An antibody approaching this site on the META domain-containing protein of Parapedobacter tibetensis faces a mixed chemical problem. Aromatic and aliphatic side chains lie among charges of both signs, so covering the greasy patches risks burying a charge without a partner. The structures here were all predicted, and every verdict on binding was computed from them rather than measured.

Target sequence: MIPFLLQIAGETQENSPVYIRFDKAKGSVNGFSGCNRFFGNFHNQDDYIKFNQLASTRMACAEAHKNKLEQEFLAILRDELLRFDVADQTLNIYKDDKLLLMFGLGPLEAL

Starting antibody Fv: VH: QVQLQESGPGLVAPSQSLSITCTVSGFSLTSRYINWVRQPPGKGLEWLGMIWPAGNTSYNSALKSRLSISKDNSKSQVFLKMNSLHTDDTARYYCAREVPPILLYWGQGTTLTVSS VL: DIVLTQSPASLSASVGETVTITCRASGNVNDLLAWYQQKQGKSPQLLVYYADDLLDGVPSRFSGSGSGTQYSLKINSLQPEDFGSYYCQHGFLNPFTFGGGTKLEIK

Residues are numbered sequentially along each chain, not by an antibody convention. Each trial started from the best design so far and was compared with it, and only improvements were carried forward.

## Trial 1: CDR-H3 and CDR-L3

The substitutions were heavy-chain L104→E and Y105→Q, with light-chain F92→Y. L104 had rested against target L108 and E109, Y105 had hydrogen-bonded to the backbone of target E109, and F92 had touched target F39.

The binder bearing them was predicted to stick less well than the starting design. It had no reliable pose, though a glutamate beside target E109 may have traded hydrophobic contact for repulsion.

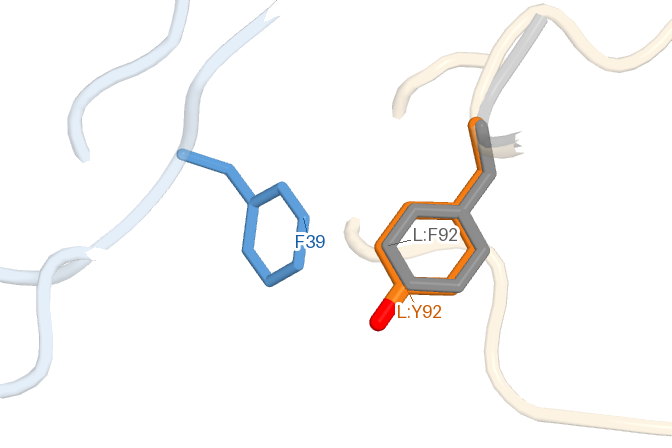
Light-chain F92→Y is overlaid on the earlier pose near target F39, with the old side chain gray, the new one orange and target residues blue. Throughout, dashed lines are the polar contacts of just the one model drawn; some don't hold up in repeat predictions, and the text doesn't count them.

## Trial 2: Three heavy-chain loops

Next came heavy-chain S31→L, W52→N and P101→D. S31 had grazed target P17, W52 had met target M59 and hydrogen-bonded to the C35 backbone, and P101 had leaned on target R37.

With these substitutions, the complex was predicted to be more stable, and all three were kept. The pose shifted. L31 covered target N15 and P17, while N52 retained the backbone bond and touched target F32. D101 formed a salt bridge with target R37 and a hydrogen bond with target N30. Better hydrophobic cover and charge pairing plausibly outweighed the contacts lost by heavy-chain P100 and L104, but no single substitution could be credited.

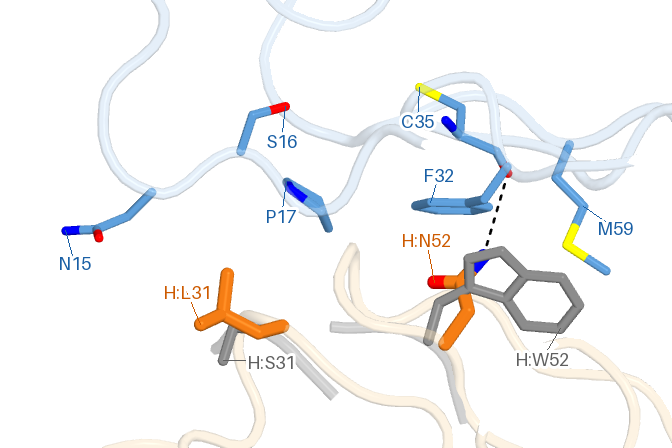
Heavy-chain W52→N and S31→L are shown near target P17, F32, C35 and M59, with the old binder overlaid on the new pose.

## Trial 3: Two CDR-L3 phenylalanines

Light-chain F92→L and F96→R replaced rings that had lain against target F39 and R37, respectively.

My read from the prediction was a probable loss in affinity. No dependable pose emerged. Facing target R37 with another arginine was a likely source of repulsion, and the leucine also gave up an aromatic contact.

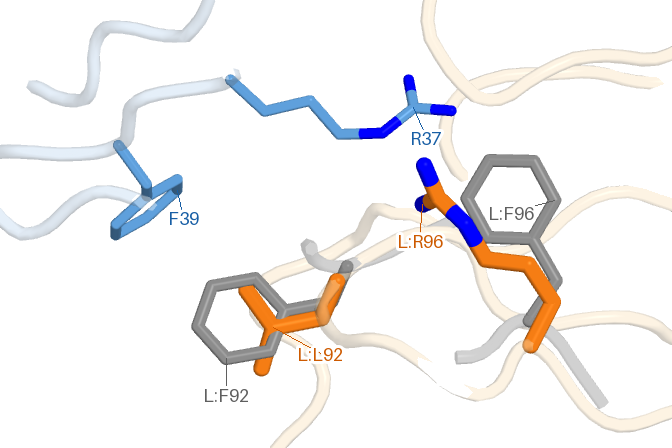
Light-chain F92→L and F96→R are overlaid on the earlier pose beside target R37 and F39.

## Trial 4: CDR-L1 and CDR-L3

Light-chain D31→L was paired with F92→Y. D31 had formed a salt bridge with target K26 while sitting near the like charge of target D23, and F92 had touched target F39.

Against the target, this form was predicted to perform far worse than the best design so far, and its placement was uncertain. Losing the lysine pairing may have cost more than relieving the repulsion saved, although the tyrosine could also have contributed.

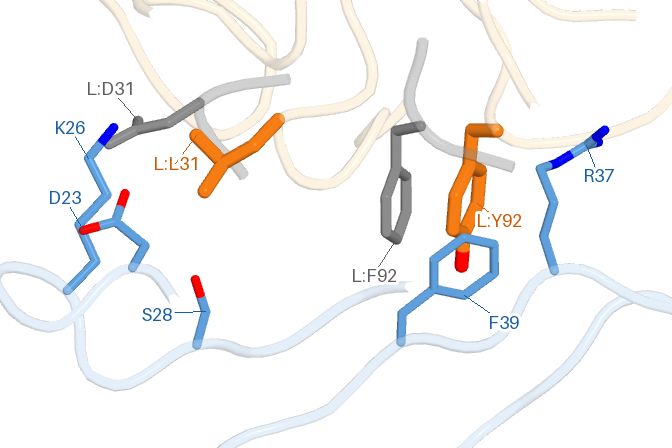
Light-chain D31→L and F92→Y are shown with target D23, K26, R37 and F39.

## Trial 5: Around the CDR-H3 aspartate

This trial combined heavy-chain T57→S and D101→L with light-chain F92→Y. T57 had only brushed target M59, D101 had bonded to target N30 and R37, and F92 had met target F39.

The combination was likely a large setback for predicted binding, with no convincing pose. Leucine could supply neither of the aspartate's polar interactions. F92→Y had again appeared in company, so its own effect remained unknown.

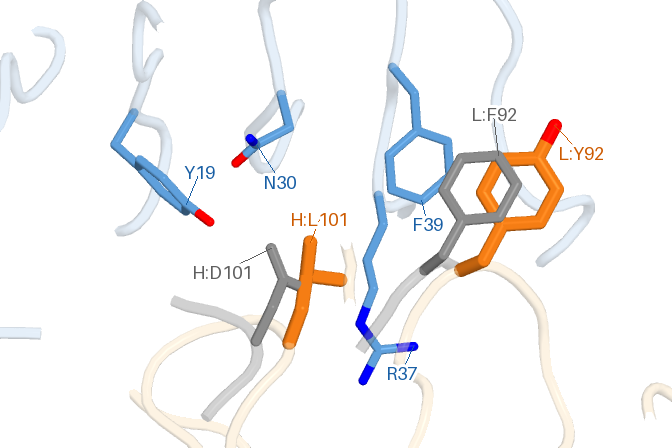
Heavy-chain D101→L and light-chain F92→Y are shown with target Y19, N30, R37 and F39.

## Trial 6: Rearranging charges

Heavy-chain R32→L and E98→R came with light-chain F96→Y. R32 had touched target L111 and hydrogen-bonded to the backbone there and at A110. E98 had formed a salt bridge with target R37, which F96 also contacted.

In their presence, predicted binding appeared greatly diminished. The model could not place the antibody reliably. The charge reversal was the clearest suspect, since it would have turned attraction to target R37 into repulsion.

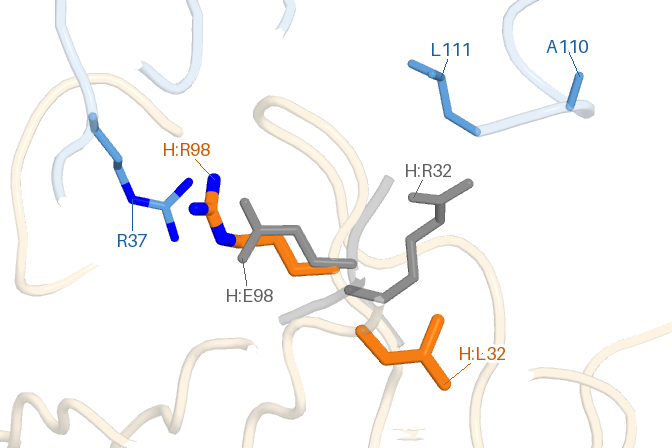
Heavy-chain E98→R and R32→L are overlaid on the earlier pose near target R37, A110 and L111.

## Trial 7: CDR-H2 and the light chain

The substitutions were heavy-chain N56→D and light-chain D52→Q and L93→I. N56 had touched target M59 and hydrogen-bonded to the A60 backbone. D52 had skimmed target K26, and L93 had rested on target R37, F38 and T57.

This binder was predicted to stick far less well than the best design so far, and its pose was unresolved. Unlike asparagine, a charged aspartate side chain cannot donate a hydrogen bond to a backbone carbonyl, which offered one possible explanation.

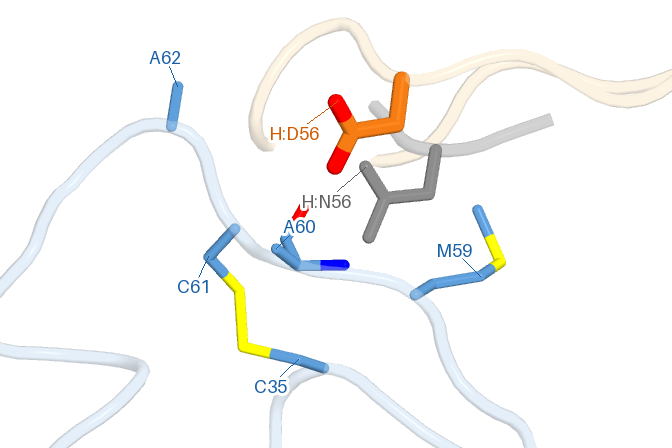
Heavy-chain N56→D is shown with target C35, M59, A60, C61 and A62.

## Trial 8: Three new rings

Heavy-chain R97→H and Y105→F joined light-chain Y50→W. R97 had hydrogen-bonded to the backbone of target L111, Y105 had by now only grazed target E109, and Y50 had lain against target R21.

With these changes, the modelled complex was much less stable and had no trustworthy pose. Histidine may have been too short to reach the backbone, or tryptophan too bulky for its place.

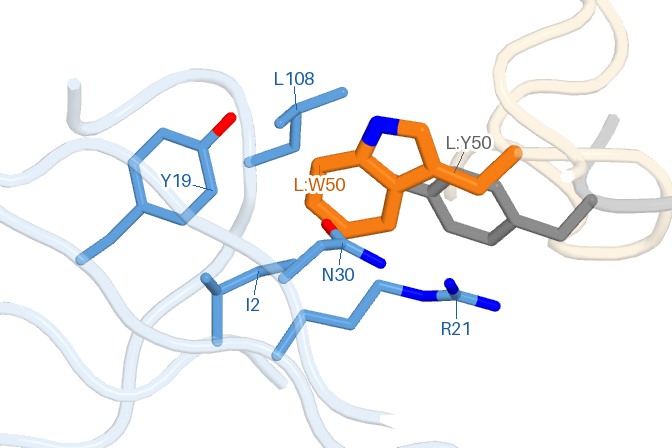
Light-chain Y50→W is shown with target I2, Y19, R21, N30 and L108.

## Trial 9: Heavy-chain position 31

Heavy-chain L31→F was tested alone. The leucine had covered target N15 and P17.

I read the prediction as a probable large loss in affinity. Without a settled pose, contacts could not explain it, but this single substitution showed that being hydrophobic was not enough. The target loop perhaps accommodated leucine more easily than a larger, rigid ring.

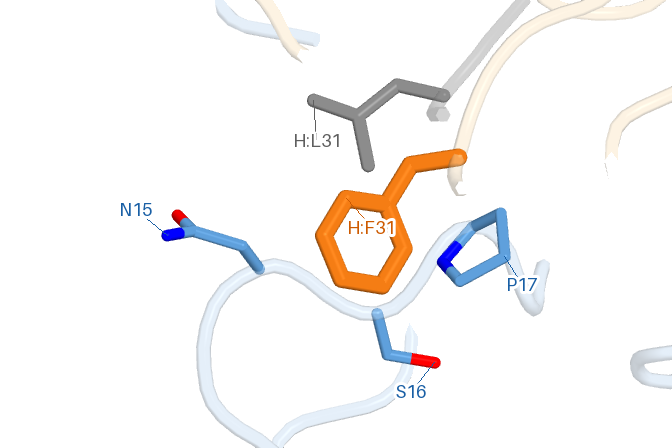
Heavy-chain L31→F is shown beside target N15, S16 and P17.

## Trial 10: Light-chain position 94

Light-chain N94→D changed a residue that had hydrogen-bonded to target R37.

This form was predicted to outperform the best design so far, and it was carried forward. The hydrogen bond became a salt bridge, while light-chain L93 picked up target F39 and a few other contacts lapsed. Because aspartate is almost the same shape as asparagine, the added negative charge beside the arginine was the likely benefit.

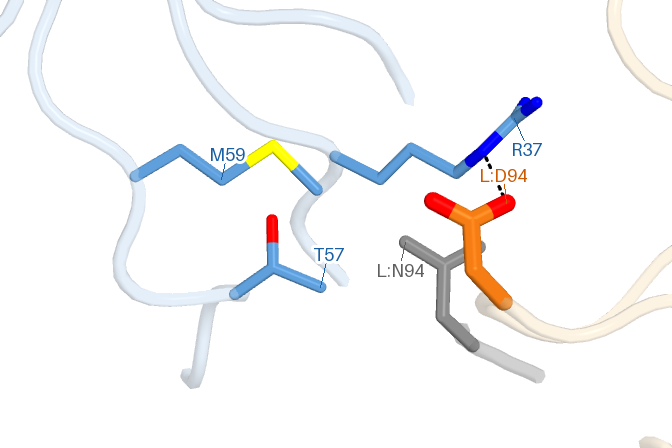
Light-chain N94→D is shown with target R37, T57 and M59.

## Trial 11: Three nonpolar replacements

Heavy-chain R97→M was combined with light-chain Y50→L and D94→V. R97 had bonded to the target's L111 backbone, Y50 had touched target I2 and R21, and D94 had paired with target R37.

The set was likely a major setback in computed binding, and no reliable pose was found. Neither methionine nor valine could reproduce the polar bond it displaced, which may explain much of the loss.

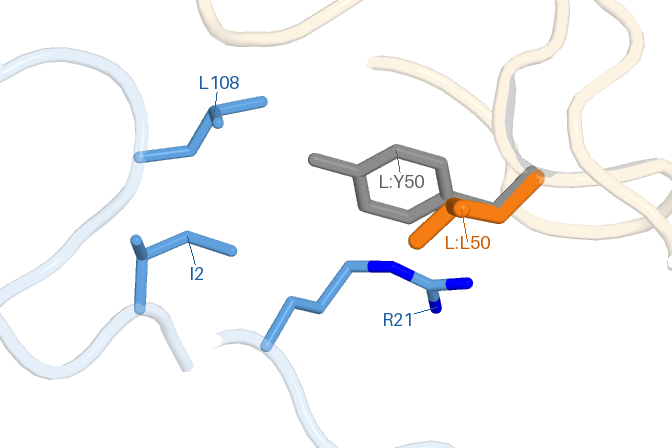
Light-chain Y50→L is overlaid on the earlier pose near target I2, R21 and L108.

## Trial 12: CDR-H1 and CDR-L3

Heavy-chain Y33→F came with light-chain L93→W. Y33 had contacted target F32 and R37, and L93 had contacted target R37 and F39.

With both present, predicted binding appeared enhanced, so both were kept. F33 held the same partners without the hydroxyl. W93 left target R37 but spread across target F39, A55, S56 and T57. The broader cover may have helped, as may shedding a polar group beside a target ring.

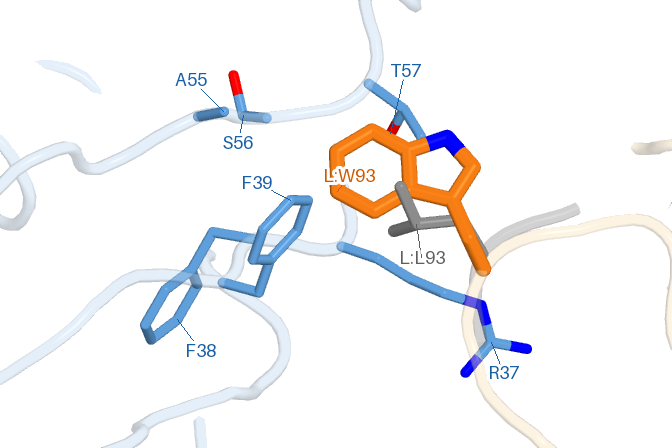
Light-chain L93→W is shown with target R37, F39, A55, S56 and T57.

## Trial 13: Positions 32, 91 and 93

The substitutions were heavy-chain R32→A and light-chain G91→S and W93→L. R32 had touched target F4 and L111, G91 had made no lasting contact, and W93 had covered target F39 and A55 through T57.

The resulting binder was predicted to stick better than the best design so far and took its place. L93 returned to target R37 and F39, while neither A32 nor S91 engaged the target steadily. Heavy-chain P100 and light-chain Y50 gained target L108, though heavy-chain D101 lost its salt bridge, among other changes. The contacts did not clearly explain the gain, but the tryptophan was evidently dispensable in this combination.

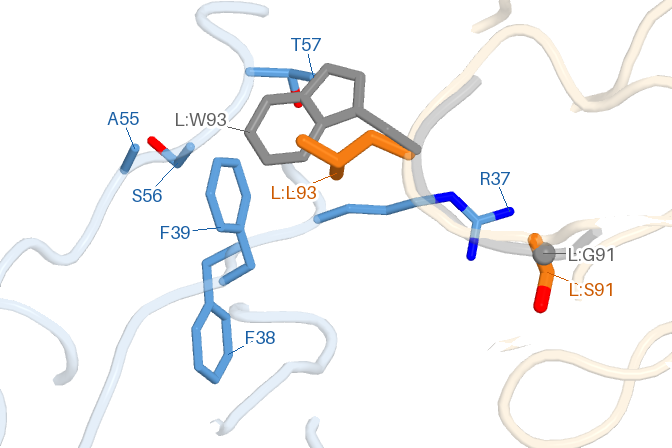
Light-chain W93→L and G91→S are shown with target R37, F39, A55, S56 and T57.

## Trial 14: CDR-H1 and CDR-H3

Heavy-chain F33→Y, R97→A and I102→V were made together. F33 had touched target F32 and R37, R97 had bonded to the target's L111 backbone, and I102 had brushed target L108.

The complex carrying them was predicted to be far less stable. Y33 kept the same partners and V102 settled against target L108, but A97 made only glancing contact with target L111. Losing the arginine's hydrogen bond seemed the likeliest cost, with new nonpolar contacts nearby apparently unable to compensate.

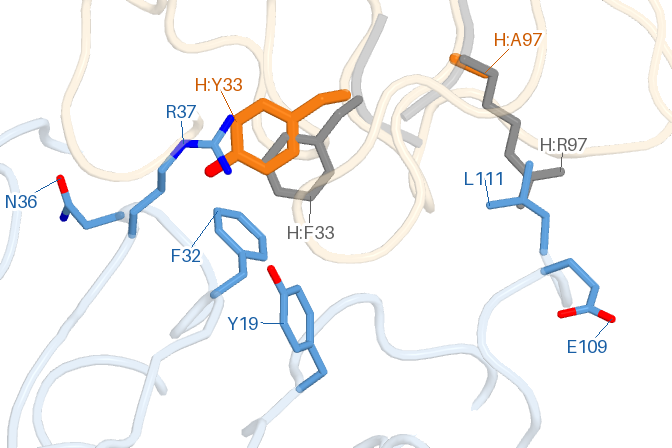
Heavy-chain F33→Y and R97→A are shown with target F32, R37, E109 and L111.

## Trial 15: CDR-H2 and CDR-H3

This trial made heavy-chain T57→Y, V99→Y and Y105→I. V99 had rested on target L108 and E109, while T57 and Y105 had just reached target M59 and E109, respectively.

My reading of the model was a probable steep drop in affinity. Y99 added target L111, Y57 remained marginal, and I105 lost steady contact. Light-chain Y50, F92 and L93 each lost a target partner, suggesting that the extra bulk may have disturbed the fit across the interface.

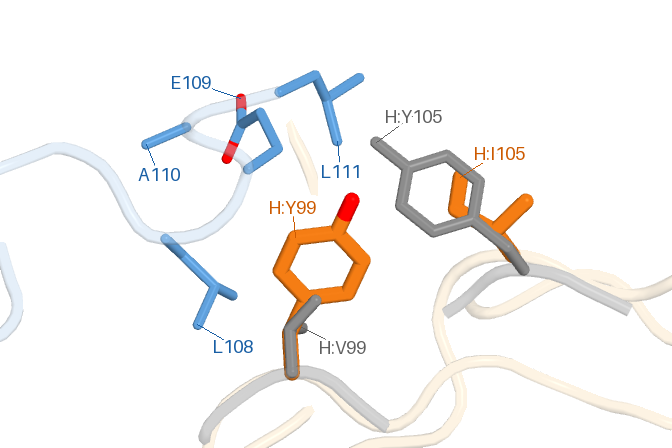
Heavy-chain V99→Y and Y105→I are shown with target L108 through L111.

## Trial 16: Heavy-chain position 53

Heavy-chain P53→Y replaced a proline that had sat against target P17 and F32.

This form was predicted to perform worse than the best design so far. The tyrosine kept both partners, reached target G34 and K66, and hydrogen-bonded to the G34 backbone. However, heavy-chain L31 lost target S16 and P17, and heavy-chain F33 lost target R37. The ring probably made its contacts at its neighbours' expense.

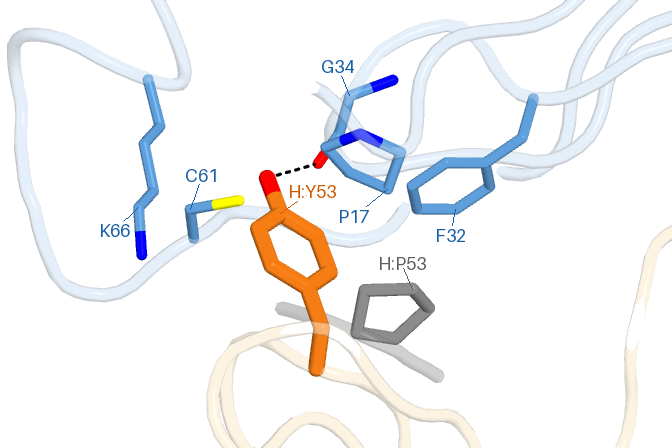
Heavy-chain P53→Y is shown with target P17, F32, G34, C61 and K66.

## What this target wants

The best design overall came from trial 13, with a confidently modelled interface and far better predicted binding than the start. It carried heavy-chain S31→L, R32→A, Y33→F, W52→N and P101→D, plus light-chain G91→S and N94→D.

Final sequence: VH: QVQLQESGPGLVAPSQSLSITCTVSGFSLTLAFINWVRQPPGKGLEWLGMINPAGNTSYNSALKSRLSISKDNSKSQVFLKMNSLHTDDTARYYCAREVPDILLYWGQGTTLTVSS VL: DIVLTQSPASLSASVGETVTITCRASGNVNDLLAWYQQKQGKSPQLLVYYADDLLDGVPSRFSGSGSGTQYSLKINSLQPEDFGSYYCQHSFLDPFTFGGGTKLEIK

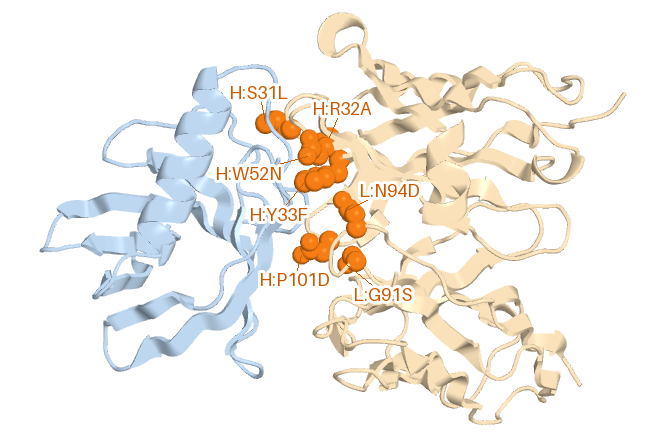
The final complex shows the target in pale blue, the binder in pale orange and side chains that differ from the start as orange spheres.

The predictions favored surrounding target R37 with acids, at heavy-chain 98 and light-chain 94, and with rings, at heavy-chain 33 and light-chain 96. They also favored polar partners elsewhere: heavy-chain D101 for target Y19 and N30, N52 and N56 for the target's C35 backbone, and R97 for its L111 backbone. Every variant lacking that arginine fared far worse, though each had other substitutions too.

Hydrophobic cover in the preferred design came from heavy-chain L31 and P53 at target P17, heavy-chain V99 and P100 with light-chain Y50 at target L108, and light-chain F92 and L93 at target F39. The single substitutions gave the firmest guidance, favoring aspartate at light-chain 94 and disfavoring aromatic bulk at heavy-chain 31 and 53. More tentatively, the predictions argued against placing positive charge beside target R37 or trading established polar bonds for nonpolar contact.